Designing an antibody Fv against SH3 domain-binding glutamic acid-rich-like protein 3

The target is SH3 domain-binding glutamic acid-rich-like protein 3: MSGLRVYSTSVTGSREIKSQQSEVTRILDGKRIQYQLVDISQDNALRDEMRTLAGNPKATPPQIVNGDHYCGDYELFVEAVEQNTLQEFLKLA

The starting binder, with heavy (H:) and light (L:) chains each numbered sequentially, is: VH: EVQLQQSGPELVKPGASVKVSCKASGYTNENAFVYWVKQNHGESLEWIAYIHVKSGVKFYNQKFQGKATVTLDKSSSTAFMHLNSLTSEDSAVYYCARIDEYFNFWGQGTLVTVSA VL: QAVVTQESALTTSPGETVTLTCRSSTGAVTERNGPNWVQEKPDHLFSGLIGVTNTRNPGVPARFSGSLTGDKAVLTITGAQTEDEAIYFCALIHRRSYVFGGGTKLTVL

Co-folded model of the target and the binder:
């Protein structure tokens, strides 16, 4: 069972955040990769969890983790797609 | 205002271990990371590890994996870094820094001298 | 490997405005890098100045300000004072941790 989670927010004024999290989910959906979408706007504890896993007290969505392993943010995700290393990036073996 | 008080200087022999403490006082944000940083003789700064105060989540610089161990005692608001199997290359000033989404607070540093 | 680059040395005079820069080898410095600034005075005395981009630590004089300008993080000292003579480090988050610049030695003559 995959522990893959994408931290996102349904409430943001940032066009950049909206665009980036949509691109992440669109690519994952297109590749039929299963994940849990975690909406941090529902609870500050979820935002704190995302920032803790990222090791960045100012981290913003999207953030991708698999279980206890931090995979990366949008920039690292896109890099992994472009380099055809997405499976390694997501820790899917 | 947050203040970080580190333990005093250490003079030790090769092969020994040291445990450096970092006590936070004043207002403290539990969603902070306590970083441990080494300052080498050439004055460069190198992060060693961090521990998240609320969750206890730790992350280590690969270079210091096996050398350093970080822990936190929430009841005393004190972070610790244990350095093992010391050599002369470990002689440095070691800092703790408490970094949250707003501020970065630094301890006064702990001089560790490894001398035969 | 991310490299954080700062001027090695700058000289200014009391009352002048001086600007220190902080660049990343991986691209433009943005809020995602969580730029922060630390002052080191003689004998390894470290003091946090700017915690995130432009947020002054409590007690830091208003002459210190942080910003993002061009592709870099910037520390500006408006009306430098002799006690501002120090080494200034910036740090940027890359991947999951802070990476420190080499520091800028500021001389105030």
């Amino acid at each position: 069972m995959s522990g893959l989670r994408v931290y996102s927010t349904s409430v943001t004024g940032s066009r950049e955040i909206k665009s980036q999290q949509s691109e992440v989910t669109r690519i994952l959906d297109g590749k039929r990769i299963q994940y849990q979408l975690v909406d941090i706007s529902q609870d500050n504890a979820l935002r704190d969890e995302m920032r803790t896993l990222a090791g960045n007290p100012k981290a913003t969505p999207p953030q991708i983790v698999n279980g206890d392993h931090y995979c990366g943010d949008y920039e690292l995700f896109v890099e992994a797609v472009e380099q055809n290393t997405l499976q390694e990036f997501l820790k899917l073996a | 205002e947050v203040q970080l008080q580190q333990s005093g200087p250490e003079l030790v022999k090769p092969g020994a271990s040291v445990k450096v403490s970092c006590k936070a006082s004043g207002y403290t944000n539990e969603n902070a990371f306590v970083y441990w940083v080494k300052q080498n003789h050439g004055e460069s700064l190198e992060w060693i590890a961090y521990i998240h105060v609320k969750s206890g989540v730790k992350f280590y610089n690969q270079k210091f994996q096996g050398k350093a161990t970080v822990t936190l005692d929430k009841s005393s608001s004190t972070a610790f870094m244990h350095l093992n199997s010391l050599t002369s290359e470990d002689s440095a000033v070691y800092y703790c820094a408490r970094i949250d989404e707003y501020f970065n607070f630094w301890g006064q540093g702990t001089l560790v001298t490894v001398s035969a | 490997q991310a490299v954080v680059t700062q001027e090695s040395a700058l000289t200014t005079s009391p009352g002048e405005t001086v600007t220190l820069t902080c660049r990343s080898s991986t691209g433009a410095v943005t809020e995602r890098n969580g730029p922060n600034w630390v002052q080191e005075k003689p004998d390894h005395l470290f003091s946090g100045l700017i915690g995130v981009t432009n947020t002054r630590n409590p007690g830091v004089p208003a002459r210190f300000s942080g910003s993002l300008t061009g592709d870099k993080a910037v520390l500006t000292i408006t009306g430098a004072q002799t006690e501002d003579e120090a080494i200034y480090f910036c740090a940027l988050i890359h991947r999951r941790s802070y990476v420190f610049g080499g520091g800028t030695k500021l001389t105030v003559l």

All structures and binding effects described here are computed predictions, not measurements.

We begin with serine in place of L:Arg96, which the model says weakens the interface. This CDR-L3 arginine hydrogen-bonds to the backbone of target Leu53 and lies against target Tyr70. Serine is probably too short to do both, though the variant cannot be placed reliably on the target. The starting design remains the running best.

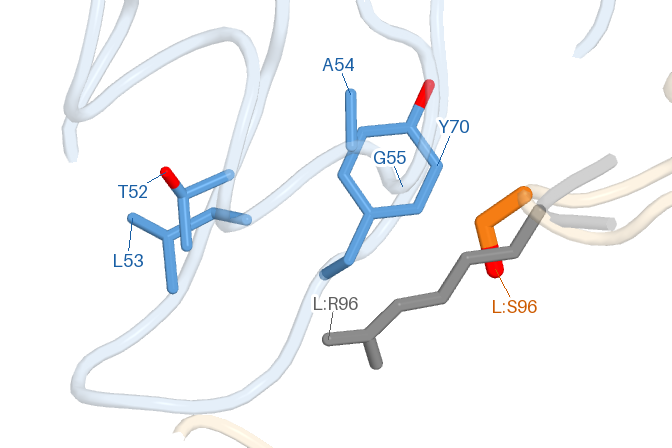
Serine (orange) in place of L:Arg96 (gray), with target residues including Leu53 and Tyr70 in blue. Dashes in these pictures mark polar contacts in a single prediction; the text counts only contacts that most of the models share.

Round two pairs glycine in place of H:Ile99 with leucine in place of L:Ile93. Think of the pair as a large downgrade to predicted binding. H:Ile99 only grazes target Pro57, while L:Ile93 rests against target Asn56. Glycine may loosen CDR-H3, and leucine's different branching may fit less well, but the new contacts are uncertain and neither mutation can be blamed alone. Both are dropped.

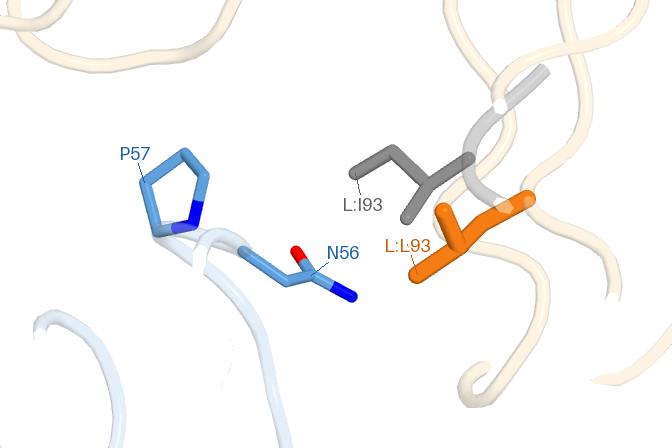
Leucine in place of L:Ile93, with target Asn56 and Pro57.

Introduced into the binder, serine in place of L:Arg32 gives a predicted affinity that is roughly conserved. CDR-L1 loses a hydrogen bond to target Gln20 and a salt bridge to target Glu75, but its backbone still bonds to target Asn56. Meanwhile, L:Arg96 gains contact with target Ala54. The lost bonds may be worth little, or the gain may offset them. The running best keeps its arginine.

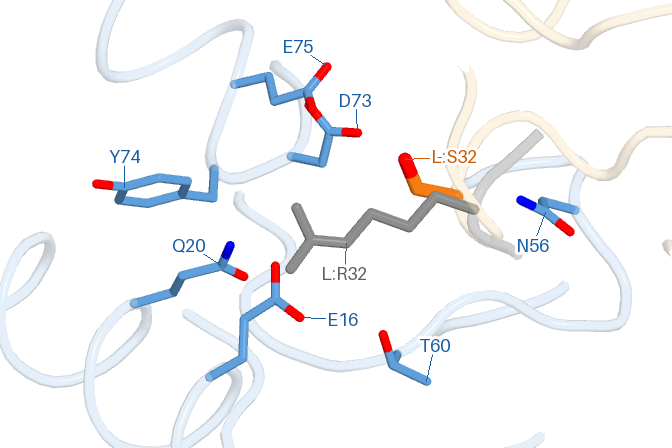
Serine in place of L:Arg32, with target residues including Gln20, Asn56 and Glu75.

The predicted effect of threonine in place of H:Glu101, judged against the running best, is a large reduction in binding. This CDR-H3 glutamate forms a salt bridge with target Arg51 and touches target Pro57 and Lys58. The variant has no trustworthy placement, but a short, neutral threonine cannot supply that charge pair, which likely explains the loss. Glutamate stays.

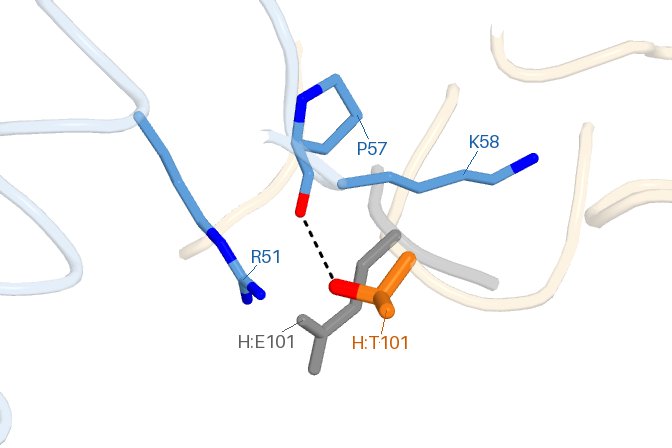
Threonine in place of H:Glu101, with target Arg51, Pro57 and Lys58.

In the variant with asparagine in place of H:His52, the modelled bond with the target is weaker than in the running best. The histidine, in CDR-H2, sits against target Thr52. Where asparagine would sit is unclear, though its smaller amide may cover the threonine less well than a ring does. We keep histidine.

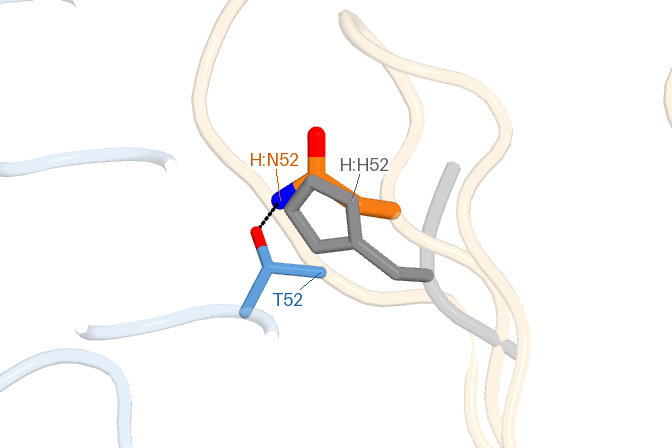
Asparagine in place of H:His52, with target Thr52.

Grafting arginine in place of H:Phe33 onto the running best greatly loosens its predicted grip. From CDR-H1, phenylalanine covers target Thr52, Gly55 and Pro57, an uncharged patch where a helix gives way to a loop. A flat ring plausibly suits this surface better than a flexible, charged chain, although no dependable arrangement emerges for the variant. It is set aside.

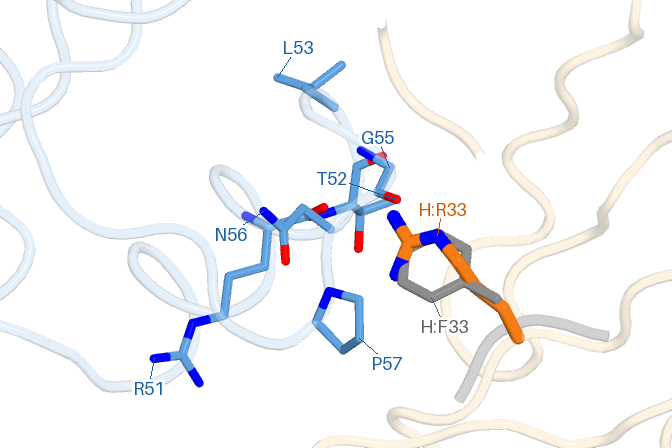
Arginine in place of H:Phe33, overlaid on the earlier design's pose, with target residues including Thr52, Gly55 and Pro57.

Round seven combines leucine in place of H:Glu101 with methionine in place of L:Arg32, and the model says this weakens the interface. Neither neutral side chain can reproduce the original salt bridges, to target Arg51 and Glu75 respectively. The earlier single mutations make the lost glutamate the likelier cause, but this round neither separates the two nor settles the new contacts. The running best is unchanged.

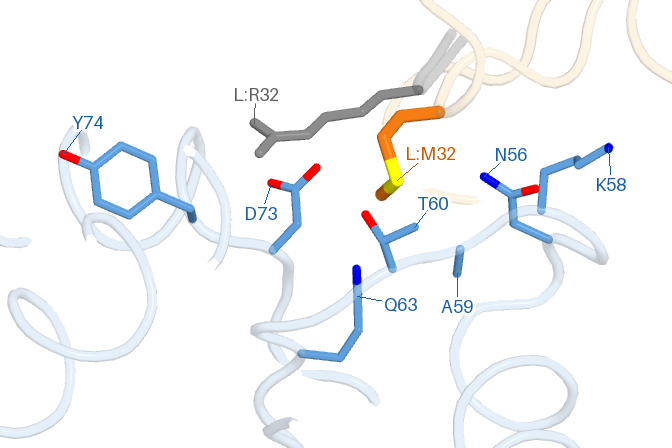
Methionine in place of L:Arg32, with target residues including Asn56, Thr60 and Asp73.

Now take phenylalanine in place of H:His52 together with glutamate in place of L:Arg96. Think of this as a steep downgrade to expected binding. One mutation removes the polar ring beside target Thr52, and the other reverses the charge beside target Leu53 and Tyr70. Glutamate cannot donate a hydrogen bond to a backbone carbonyl as arginine can. With the bound geometry unresolved, either or both could be responsible, and neither is kept.

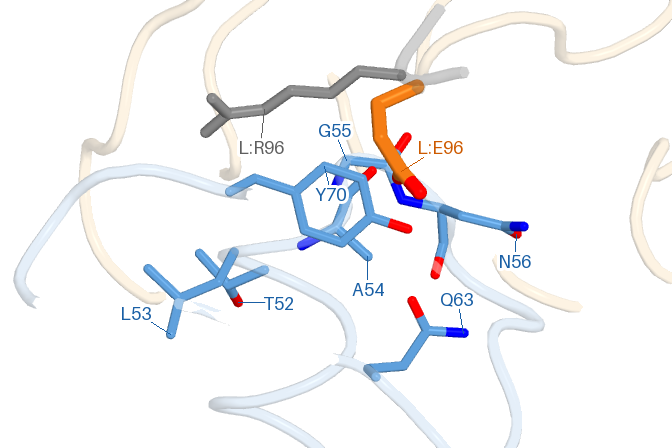
Glutamate in place of L:Arg96, overlaid on the earlier design's pose, with target residues including Leu53 and Tyr70.

Introduced together, tyrosine in place of H:Phe33 and isoleucine in place of H:Asp100 give a computed affinity that is severely compromised. The phenylalanine lies over target Thr52, Gly55 and Pro57, and the aspartate just brushes that proline. An added hydroxyl might crowd the patch, or isoleucine might reshape CDR-H3, but the modelled complex is too uncertain to say. Both are discarded.

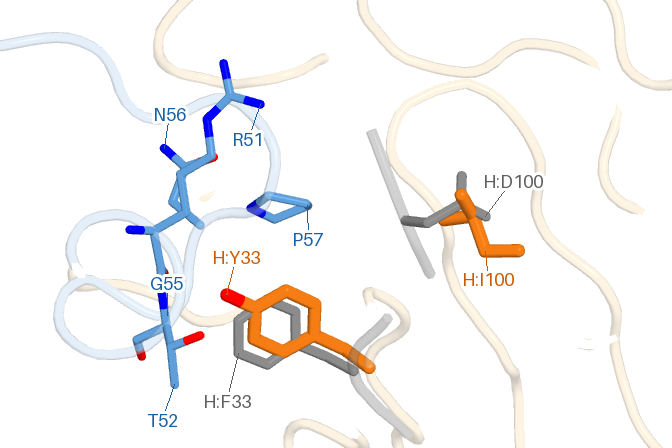
Tyrosine in place of H:Phe33 and isoleucine in place of H:Asp100, overlaid on the earlier design's pose, with target residues including Thr52, Gly55 and Pro57.

Judged against the running best, the effect of aspartate in place of H:Tyr35 is a large reduction in predicted binding. This CDR-H1 tyrosine scarcely reaches target Gly55, and the variant's placement is unreliable, so contacts do not explain the result. Perhaps the ring supports neighbouring loops in a way a small, charged residue cannot. Tyrosine stays.

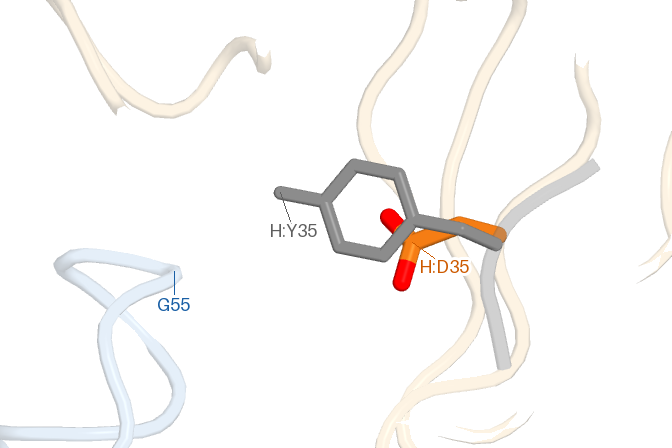
Aspartate in place of H:Tyr35, with target Gly55.

In the variant with leucine in place of L:Tyr98, the predicted bond with the target is much stronger than in the running best. Neither residue makes lasting contact with the target, so the effect appears indirect. L:Arg95 gains a salt bridge to target Glu79 and L:Arg96 settles against target Ala54, while H:Phe33 loses touch with target Thr52. The smaller leucine may let CDR-L3 present its arginines better. This variant becomes the running best.

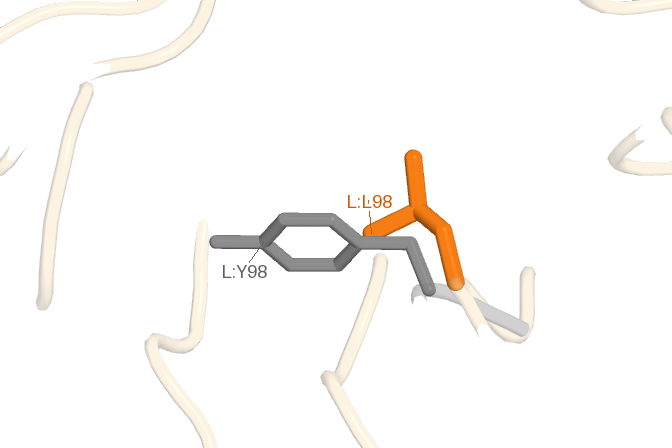
Leucine in place of L:Tyr98, with no target residue near enough to draw.

Grafting on glutamine in place of H:Ser55 and serine in place of L:Thr53 greatly improves the running best's predicted grip. In CDR-H2, the longer glutamine lies against target Thr52, which serine hardly reaches. In CDR-L2, the new serine hydrogen-bonds to target Lys58, where threonine has no steady contact. H:Phe33 also regains target Thr52, while H:Glu101 slips off target Pro57. Either new contact could help, so the credit belongs to the pair. Both are carried forward alongside L:Leu98.

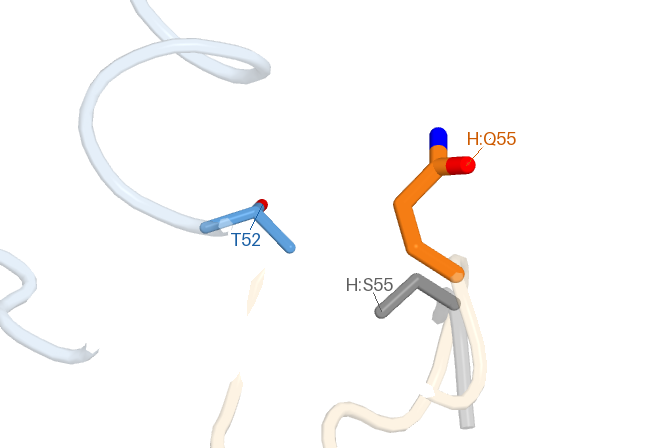
Glutamine in place of H:Ser55, with target Thr52.

The model says tryptophan in place of L:Ile93 sharply weakens the interface of this new running best. Tryptophan keeps isoleucine's contacts with target Asn56 and Pro57, and both it and H:Tyr35 gain hydrogen bonds to the backbone of target Gly55. However, L:Arg95 trades its salt bridge with target Glu79 for one with target Asp73. The bulky ring may shift the fit at a cost the new bonds cannot repay. Isoleucine stays.

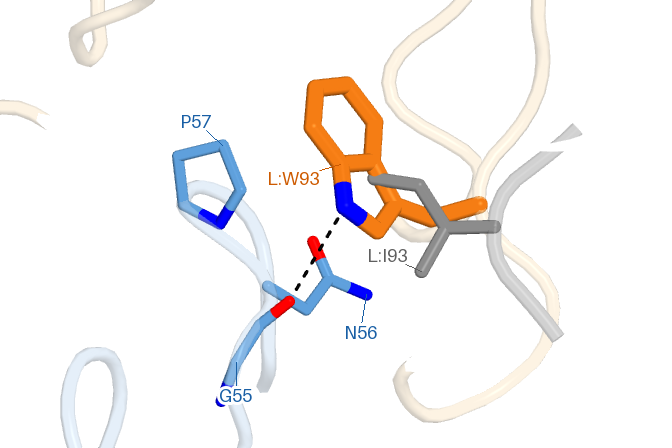
Tryptophan in place of L:Ile93, with target Gly55, Asn56 and Pro57.

Think of tyrosine in place of H:Phe33, now tried alone, as a downgrade to predicted binding. Tyrosine still covers target Gly55 and Pro57 and hydrogen-bonds to the backbone of target Arg51 and Asn56, while L:Arg96 gains contact with target Gly55. But the ring's close fit against target Thr52 and Asn56 is lost. Accommodating the hydroxyl seems to cost more than its bonds return, and phenylalanine is retained.

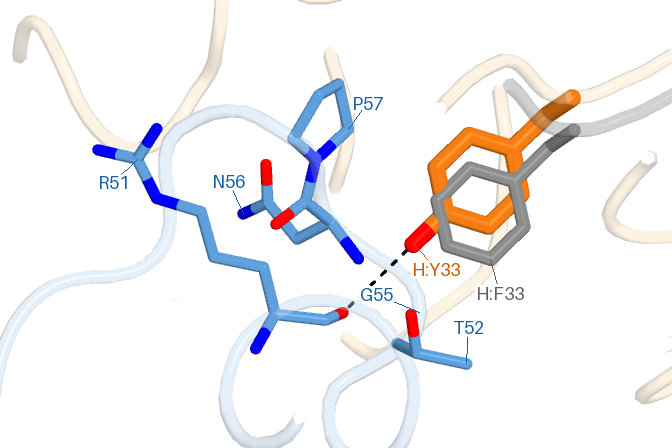
Tyrosine in place of H:Phe33, with target Arg51, Thr52, Gly55, Asn56 and Pro57.

Introduced into the current running best, arginine in place of H:Phe33 again gives a predicted affinity that is badly compromised. It hydrogen-bonds to the backbone of target Arg51 and still touches target Gly55 and Asn56, but gives up target Thr52 and Pro57. Contact with target Gly55 is gained by L:Arg96 and lost by H:Tyr50, and the bridge from L:Arg95 to target Glu79 breaks. The disturbance appears to spread across both chains, and the mutation is dropped.

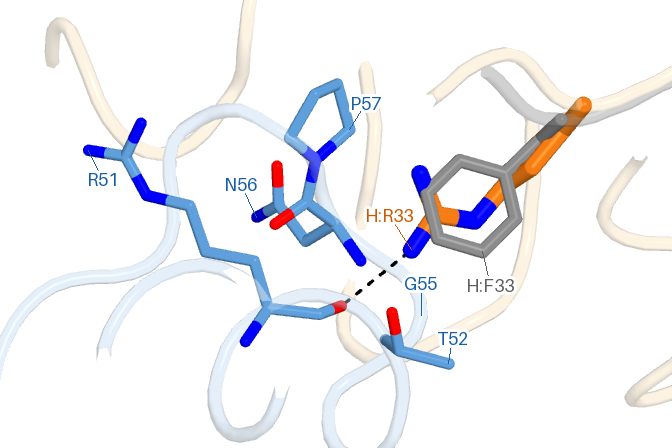
Arginine in place of H:Phe33, with target Arg51, Thr52, Gly55, Asn56 and Pro57.

The best design overall comes from round twelve and is predicted to bind far better than the start. It carries leucine in place of L:Tyr98, glutamine in place of H:Ser55 and serine in place of L:Thr53.

Its sequence is: VH: EVQLQQSGPELVKPGASVKVSCKASGYTNENAFVYWVKQNHGESLEWIAYIHVKQGVKFYNQKFQGKATVTLDKSSSTAFMHLNSLTSEDSAVYYCARIDEYFNFWGQGTLVTVSA VL: QAVVTQESALTTSPGETVTLTCRSSTGAVTERNGPNWVQEKPDHLFSGLIGVSNTRNPGVPARFSGSLTGDKAVLTITGAQTEDEAIYFCALIHRRSLVFGGGTKLTVL

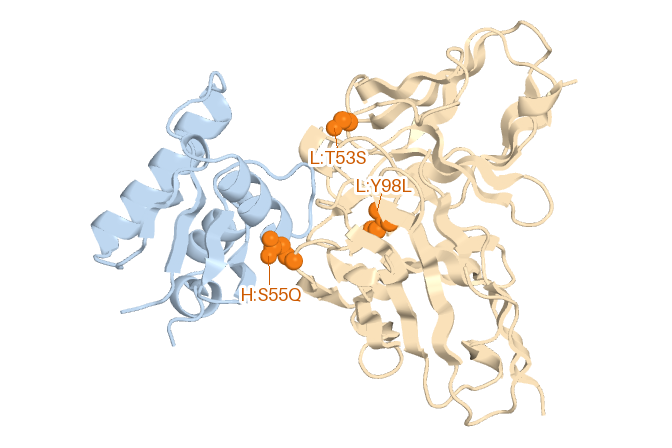
The whole final complex, with the target pale blue, the binder pale orange and the mutated side chains as orange spheres.

The predictions favor a binder that fits nonpolar side chains around the target loop from Gly55 to Pro57. H:Phe33 and L:Ile93 do this, with the ring of H:Tyr50 alongside. Next to that loop, target Thr52 is met by H:His52, which both touches and hydrogen-bonds to it, and by H:Gln55 and H:Val57.

Around this centre, they favor complementary polar groups: acidic H:Glu101 for target Arg51, basic L:Arg95 for target Glu79, and hydrogen bonds from H:Asn31 to target Asp48 and from L:Ser53 to target Lys58. They also prefer the long L:Arg96 against target Ala54 and Tyr70, with leucine rather than tyrosine at nearby L:98. L:Arg32, which ends up paired with target Glu16, looks more negotiable, since the starting design tolerates serine there.

The predictions argue against tyrosine or arginine at H:33, tryptophan at L:93, aspartate at H:35, asparagine at H:52, and giving up the charged side chains at H:101 or L:96. On this target, an extra hydrogen bond is not expected to pay for disturbing a close nonpolar fit.